# Nanobody substitutions against yeast EGO2

The target is the protein EGO2 from Saccharomyces cerevisiae. The site considered here comprises a set of beta strands and the chain's N-terminal segment.

Target sequence: MEAEKQSDIKGTIAFDTHGNVIESTGVGSQRIEDIGDLSKVTLDAEGFAQVQGDSLLVHLYKRNDITLAVYTSAQ

Starting nanobody (VHH): EVQLVESGGGLVQPGGSLRLSCAASGFIFDFFYMSWVRQAPGKGLEWVAVINWDGGSTDYVDSVKGRFTISRDNAKKSLYLQMNSLRAEDTAVYYCARTVPFPLGGNTLSLLVRGQGTLVTVSS

The predicted pose of the binder on its target:
């Protein structure tokens, strides 16, 4: 098992079902308005999704009514 | 603010034992997988162990299986690593890390945050 290189992570947002911000880091702190659109994304049975933006890829994970968005560089 | 503070490192002879602790604050602890990673002098970062949100699933790098045990106490927001039968090659700075249950690229667990580390030295 290898540690993943962290240079690709640009920021994070965690939010609840009401859209309240629980935490934010990096570019996530400037993108709080994304929560509205991100909360509408259809997640798979495991609670995951990916959303491609112009310059960023957003990885979504939801558990126990909390959603984490991890912003990485677009591939 | 997210903080992870490791403790319990030190100097120990081969065959000895140490117990590392990590105090977490500033986030919902039981939402995340947690990991121990280590960095030996002059080497890259190596994942040592991972534990899921409630402790029901654990995994280890082959070189430590049977010697190291990862555990967590969600009520105390703490992560632990029991290290037995220590060897010289276990010498490293050990980091507590917050991780997610999905890869951000490839088959490796992704580190979101790590602490400052605690030094473990195994030497005669």
């Amino acid at each position: 098992m290898e540690a993943e290189k962290q240079s690709d992570i640009k920021g994070t947002i965690a939010f609840d079902t009401h859209g309240n911000v629980i935490e934010s880091t990096g570019v996530g702190s400037q993108r709080i308005e994304d929560i509205g659109d991100l909360s509408k994304v259809t997640l798979d049975a495991e609670g995951f999704a990916q959303v491609q933006g112009d310059s960023l890829l957003v990885h979504l994970y939801k558990r126990n009514d909390i959603t984490l968005a991890v912003y990485t560089s677009a591939q | 603010e997210v903080q992870l503070v490791e403790s319990g490192g030190g100097l120990v002879q081969p065959g000895g034992s140490l117990r590392l602790s990590c105090a977490a604050s500033g986030f919902i602890f039981d939402f995340f997988y947690m990991s121990w990673v280590r960095q030996a002098p002059g080497k890259g970062l190596e994942w040592v162990a991972v534990i899921n949100w409630d402790g029901g699933s654990t995994d280890y790098v082959d070189s430590v299986k049977g010697r190291f045990t990862i555990s967590r106490d969600n009520a105390k927001k703490s992560l632990y690593l029991q290290m037995n039968s220590l060897r010289a090659e276990d010498t490293a700075v050990y980091y507590c890390a917050r991780t997610v249950p999905f890869p951000l690229g490839g088959n490796t667990l992704s580190l979101l945050v790590r602490g400052q580390g605690t030094l473990v030295t195994v030497s005669s």

All structures and binding outcomes here are computed predictions, not experimental findings. Each trial modifies the parent, meaning the best design so far. Numbering is sequential along each chain and follows no antibody scheme, and residues are the binder's unless marked as the target's. The starting design has no reliably predicted binding position.

## Trial 1: Phe102 to Leu, Gly105 to Pro

For Phe102 to Leu with Gly105 to Pro, the predicted verdict is neutral. Both sit in CDR3. Neither parent nor variant docks convincingly, so there are no contacts to compare, and the starting design stays.

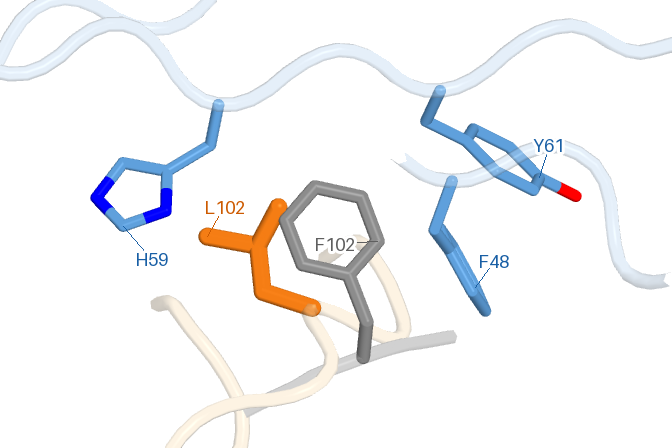
Phe102 to Leu, with the old side chain gray, the new one orange, and target Phe48, His59 and Tyr61 blue. Dashes in these pictures mark polar contacts in a single prediction; a bond that most other predictions lack is treated as absent in the text.

## Trial 2: Phe102 to Leu, Ser110 to Tyr

Versus the parent, the variant with Phe102 to Leu and Ser110 to Tyr is predicted to be the stronger binder. A defined complex appears. In CDR3, Tyr110 lies against target Lys5, Ile9, His59 and Thr72 and hydrogen-bonds to that histidine, while Leu102 only grazes target His59 and Tyr61. The ring plausibly covers surface that serine cannot reach, though this trial does not separate the substitutions. Both are carried forward.

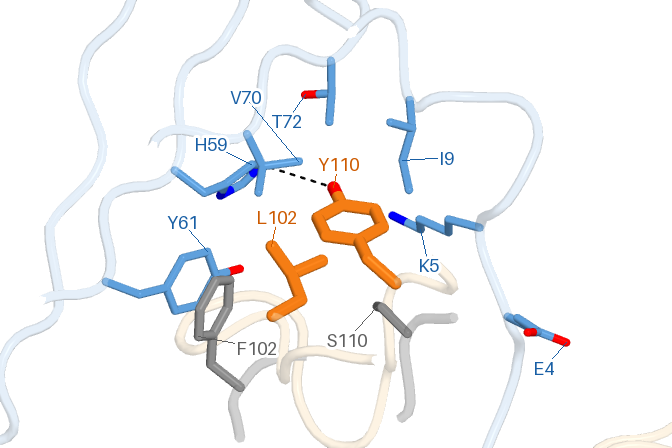
Ser110 to Tyr and Phe102 to Leu, with target Lys5, Ile9, His59, Tyr61 and Thr72.

## Trial 3: Phe31 to Trp, Asn107 to Leu

Once Phe31 to Trp and Asn107 to Leu are made, the modelled interaction is about as good as the parent's. In CDR1, Phe31 rests on target Tyr61, Arg63, Ile66 and Leu68. Tryptophan keeps these, reaches target Thr67 and hydrogen-bonds to the backbone of target Arg63. In CDR3, position 107 trades its packing and backbone hydrogen bond with target Glu2 for contact with target Met1. Gains and losses may cancel, and the parent stays.

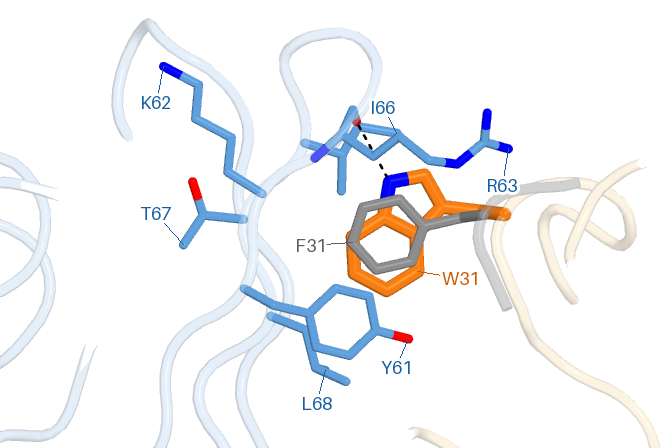
Phe31 to Trp, with target Tyr61, Arg63, Ile66, Thr67 and Leu68.

## Trial 4: Phe31 to Trp, Pro101 to Phe

Prediction places Phe31 to Trp with Pro101 to Phe below the parent. The variant has no dependable pose and is dropped. In the parent, the backbone of CDR3 Pro101 hydrogen-bonds to target Tyr61. Since Trp31 is tolerated in trial 3, suspicion falls on losing proline, whose rigidity may shape the loop.

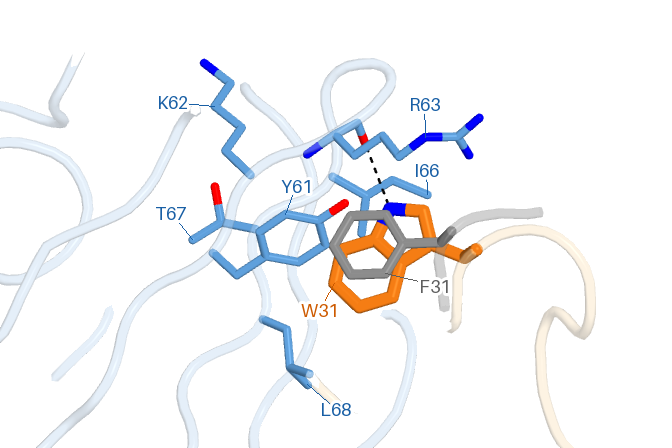
Phe31 to Trp, alongside target Tyr61, Lys62, Arg63 and Leu68.

## Trial 5: Phe31 to Trp, Thr108 to Tyr

For Phe31 to Trp with Thr108 to Tyr, the computed verdict is a loss. The parent sets Phe31 on the target's strands and CDR3 Thr108 against target Lys5. Both side chains grow, but the variant cannot be placed reliably, so contacts do not explain the result. The parent is retained.

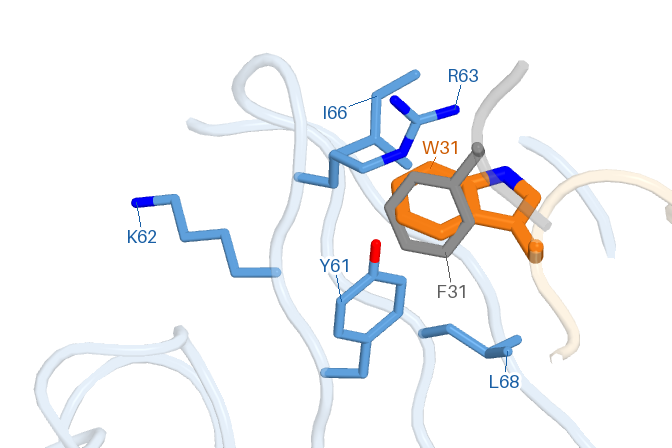
Phe31 to Trp, shown with target Tyr61, Arg63, Ile66 and Leu68.

## Trial 6: Ile28 to Leu, Asn107 to Pro

Versus the parent, the variant with Ile28 to Leu and Asn107 to Pro is expected to be the weaker binder. In the parent, CDR1 Ile28 touches target Ile66, and Asn107 pairs backbone to backbone with target Glu2. The variant lacks a credible pose and is discarded. Proline may force an unsuitable bend in CDR3, although the altered branching at position 28 could also matter.

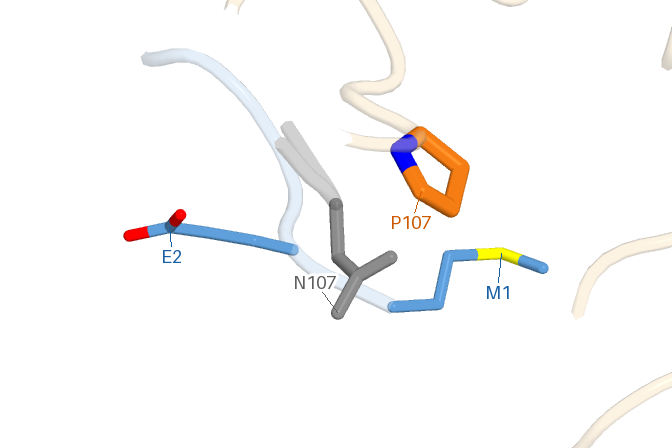
Asn107 to Pro, with target Met1 and Glu2.

## Trial 7: Leu102 to Phe, Tyr110 to Leu

Once Leu102 to Phe and Tyr110 to Leu are made, predicted binding is roughly preserved. Phe102 settles against target His59. Leu110 contacts target Gln6 and His59, without tyrosine's hydrogen bond. The parent stays, but the variant is informative because it differs from the start only at position 110. Leucine in place of serine is enough to give a defined complex, suggesting that hydrophobic bulk matters more here than the hydrogen bond.

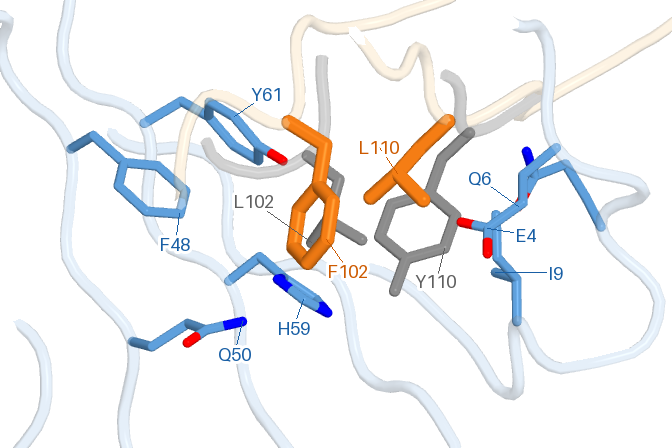
Tyr110 to Leu and Leu102 to Phe, with target Gln6, Ile9, His59 and Tyr61.

## Trial 8: Asp30 to Tyr, Thr108 to Val

Modelling puts Asp30 to Tyr with Thr108 to Val about level with the parent. CDR1 Asp30 hydrogen-bonds through its backbone to target Arg63, whereas Tyr30 merely brushes target Arg63 and Asn64. Position 108 shifts from target Lys5 to target Glu2 and Glu4. Contacts seem to be exchanged without net benefit, and neither substitution is kept.

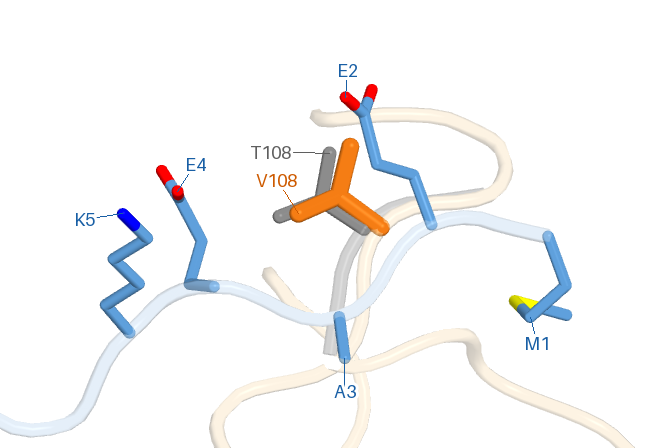
Thr108 to Val, with target Glu2, Glu4 and Lys5.

## Trial 9: Arg98 to Tyr, Leu104 to Ser

For Arg98 to Tyr with Leu104 to Ser, the predicted verdict is a loss. In the parent's CDR3, Arg98 forms a salt bridge with target Glu23, while Leu104 hardly reaches target Gln50. Neutral tyrosine cannot replace that charge, which is the likelier, though unisolated, reason that docking becomes uncertain. The parent stands.

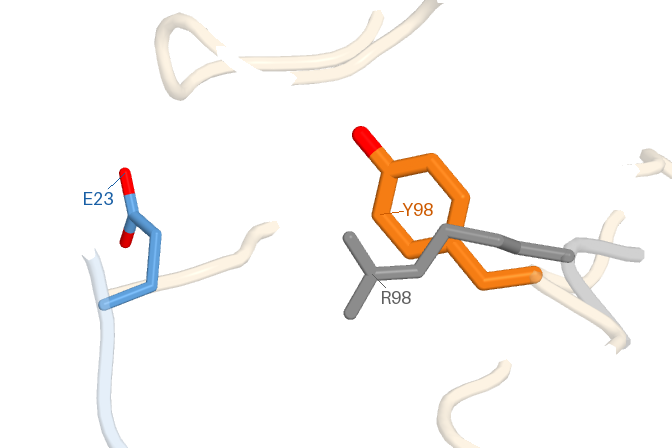
Arg98 to Tyr, with target Glu23.

## Trial 10: Phe27 to Asn, Thr108 to Tyr

Versus the parent, the variant with Phe27 to Asn and Thr108 to Tyr is computed to bind more strongly. In CDR1, Phe27 only skims target Glu23, but Asn27 makes a backbone hydrogen bond to it, and Val2 and Ile28 also gain contact with that glutamate. The smaller residue may let the loop settle closer. Tyr108 leans on target Glu2, where threonine meets target Lys5. Neither substitution can be credited alone, and both are carried forward.

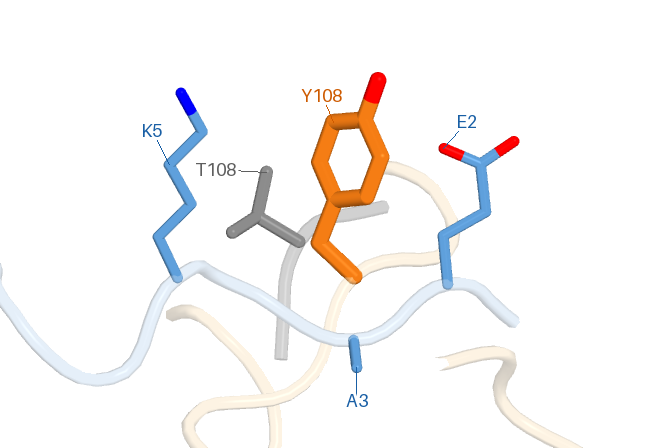
Thr108 to Tyr, with target Glu2, Ala3 and Lys5.

## Trial 11: Arg98 to His, Asn107 to Lys

Once Arg98 to His and Asn107 to Lys are made, the predicted interaction is severely undermined. No trustworthy pose remains, and both are rejected. Histidine is shorter than arginine and mostly uncharged, so it probably cannot sustain the salt bridge to target Glu23, consistent with trial 9. Lysine may also disturb the contacts Asn107 makes with target Met1 and Glu2.

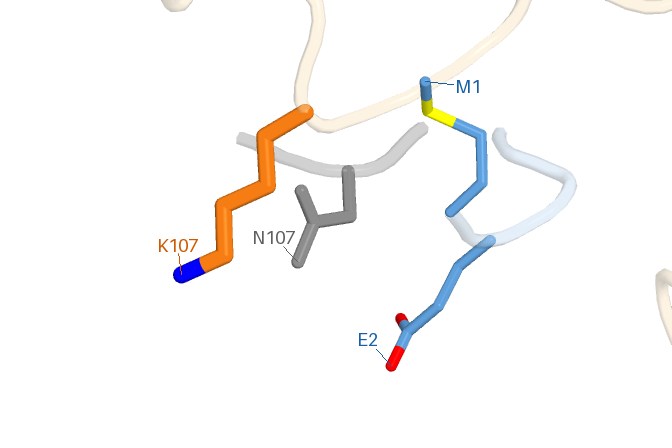
Asn107 to Lys, with target Met1 and Glu2.

## Trial 12: Phe31 to Trp, Tyr33 to Asp

Prediction places Phe31 to Trp with Tyr33 to Asp above the parent. In CDR1, Tyr33 has no consistent partner, whereas Asp33 forms a salt bridge with target Arg63. Trp31 retains phenylalanine's packing, hydrogen-bonds to the backbone of target Arg63 and Ile66, and bonds to that arginine through its own backbone too. CDR2 Trp53 gains contact with target Asn64, while Ile28 leaves target Ile66 and Asp30 loses its bond to target Arg63.

Trp31 brings no gain in its earlier pairings, so the benefit may come from the new charge pair or from the combination. Both substitutions are kept.

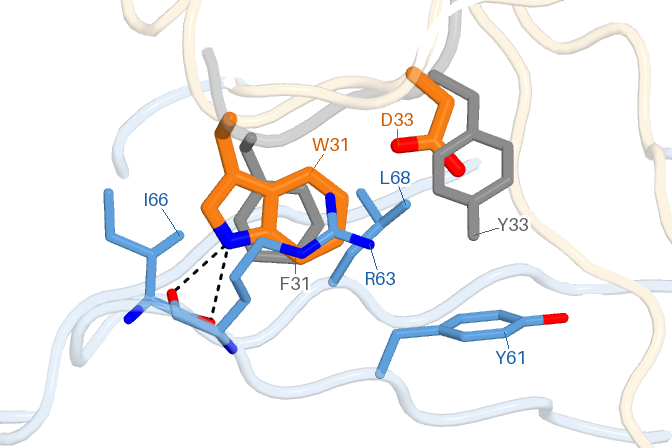
Phe31 to Trp and Tyr33 to Asp, with target Tyr61, Arg63, Ile66 and Leu68.

## Trial 13: Asp33 to Glu, Leu111 to Gln

For Asp33 to Glu with Leu111 to Gln, the modelled verdict is a loss. Glu33 keeps the charge but loses the salt bridge to target Arg63, suggesting that length matters. In CDR3, Leu111 contacts target Ala3 and Gln6, while polar Gln111 keeps only the latter, adding a hydrogen bond to it. Either change could be responsible, and the parent stays.

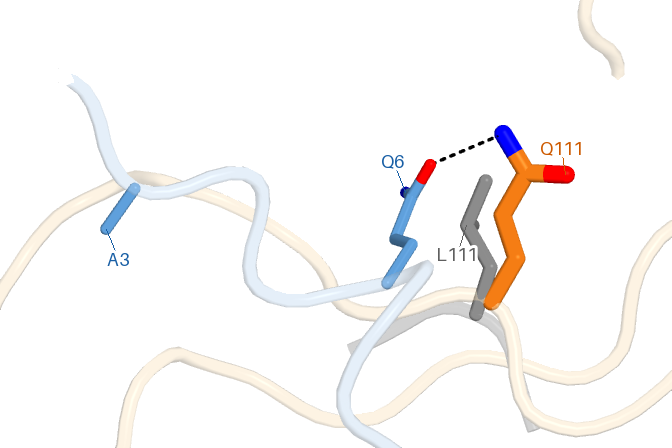
Leu111 to Gln, with target Ala3 and Gln6.

## Trial 14: Phe32 to Tyr, Leu109 to Tyr

Versus the parent, the variant with Phe32 to Tyr and Leu109 to Tyr is predicted to bind more weakly. CDR1 Tyr32 preserves the contact with target Leu68 and adds a hydrogen bond to target Glu23. In CDR3, however, Leu109 pairs backbone to backbone with target Glu4, and Tyr109 makes only glancing contact with target Ala3 and Glu4. The lost pairing may outweigh the new bond. Neither substitution is kept.

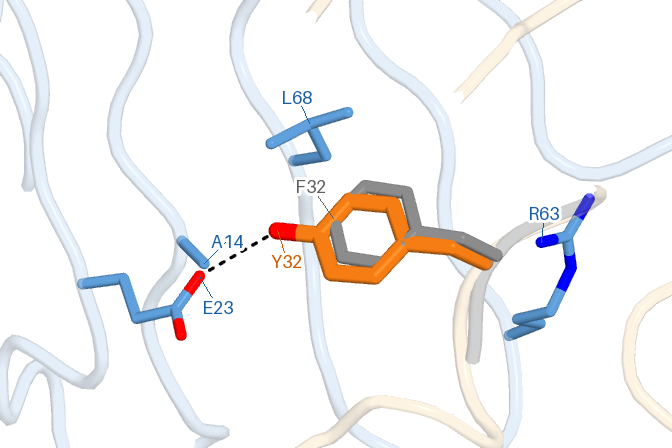
Phe32 to Tyr, with target Ala14, Glu23, Arg63 and Leu68.

## The resulting design

The best design is that of trial 12, carrying Phe27 to Asn, Phe31 to Trp, Tyr33 to Asp, Phe102 to Leu, Thr108 to Tyr and Ser110 to Tyr. It is predicted to be far better than the start, with moderate confidence in its interface.

Final sequence: EVQLVESGGGLVQPGGSLRLSCAASGNIFDWFDMSWVRQAPGKGLEWVAVINWDGGSTDYVDSVKGRFTISRDNAKKSLYLQMNSLRAEDTAVYYCARTVPLPLGGNYLYLLVRGQGTLVTVSS

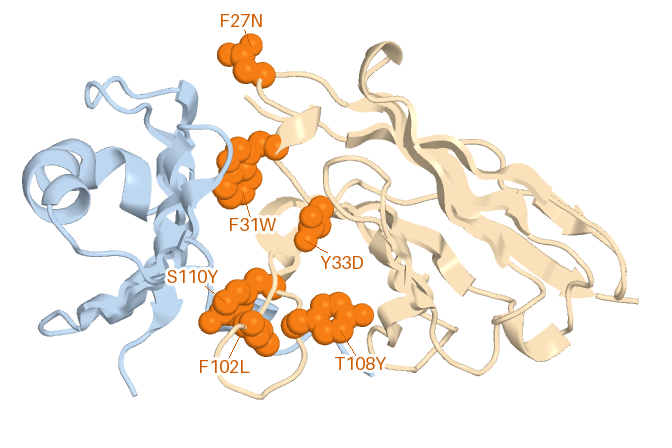
The whole final complex, with the target pale blue, the binder pale orange and side chains that differ from the start as orange spheres.

## What EGO2 wants from a binder

The predictions favor hydrophobic cover across the strands: tyrosine or leucine at position 110 against target His59, and an aromatic ring at 31 against target Tyr61, Arg63, Ile66 and Leu68. Phe32, Val100, Pro103 and Leu112 extend that cover. They also favor two charge pairs, Arg98 with target Glu23 and Asp33 with target Arg63, the latter alongside Trp31. The target's N-terminal segment is held by the Leu109 backbone and by the side chains of Leu111 and framework Trp47.

The cautions are inferences from paired substitutions. The predictions disfavor designs that remove the charge at 98, replace Pro101, lengthen Asp33, or place proline at 107, tyrosine at 109 or glutamine at 111. An added hydrogen bond does not by itself signal a better design, so existing salt bridges and packing are worth preserving first.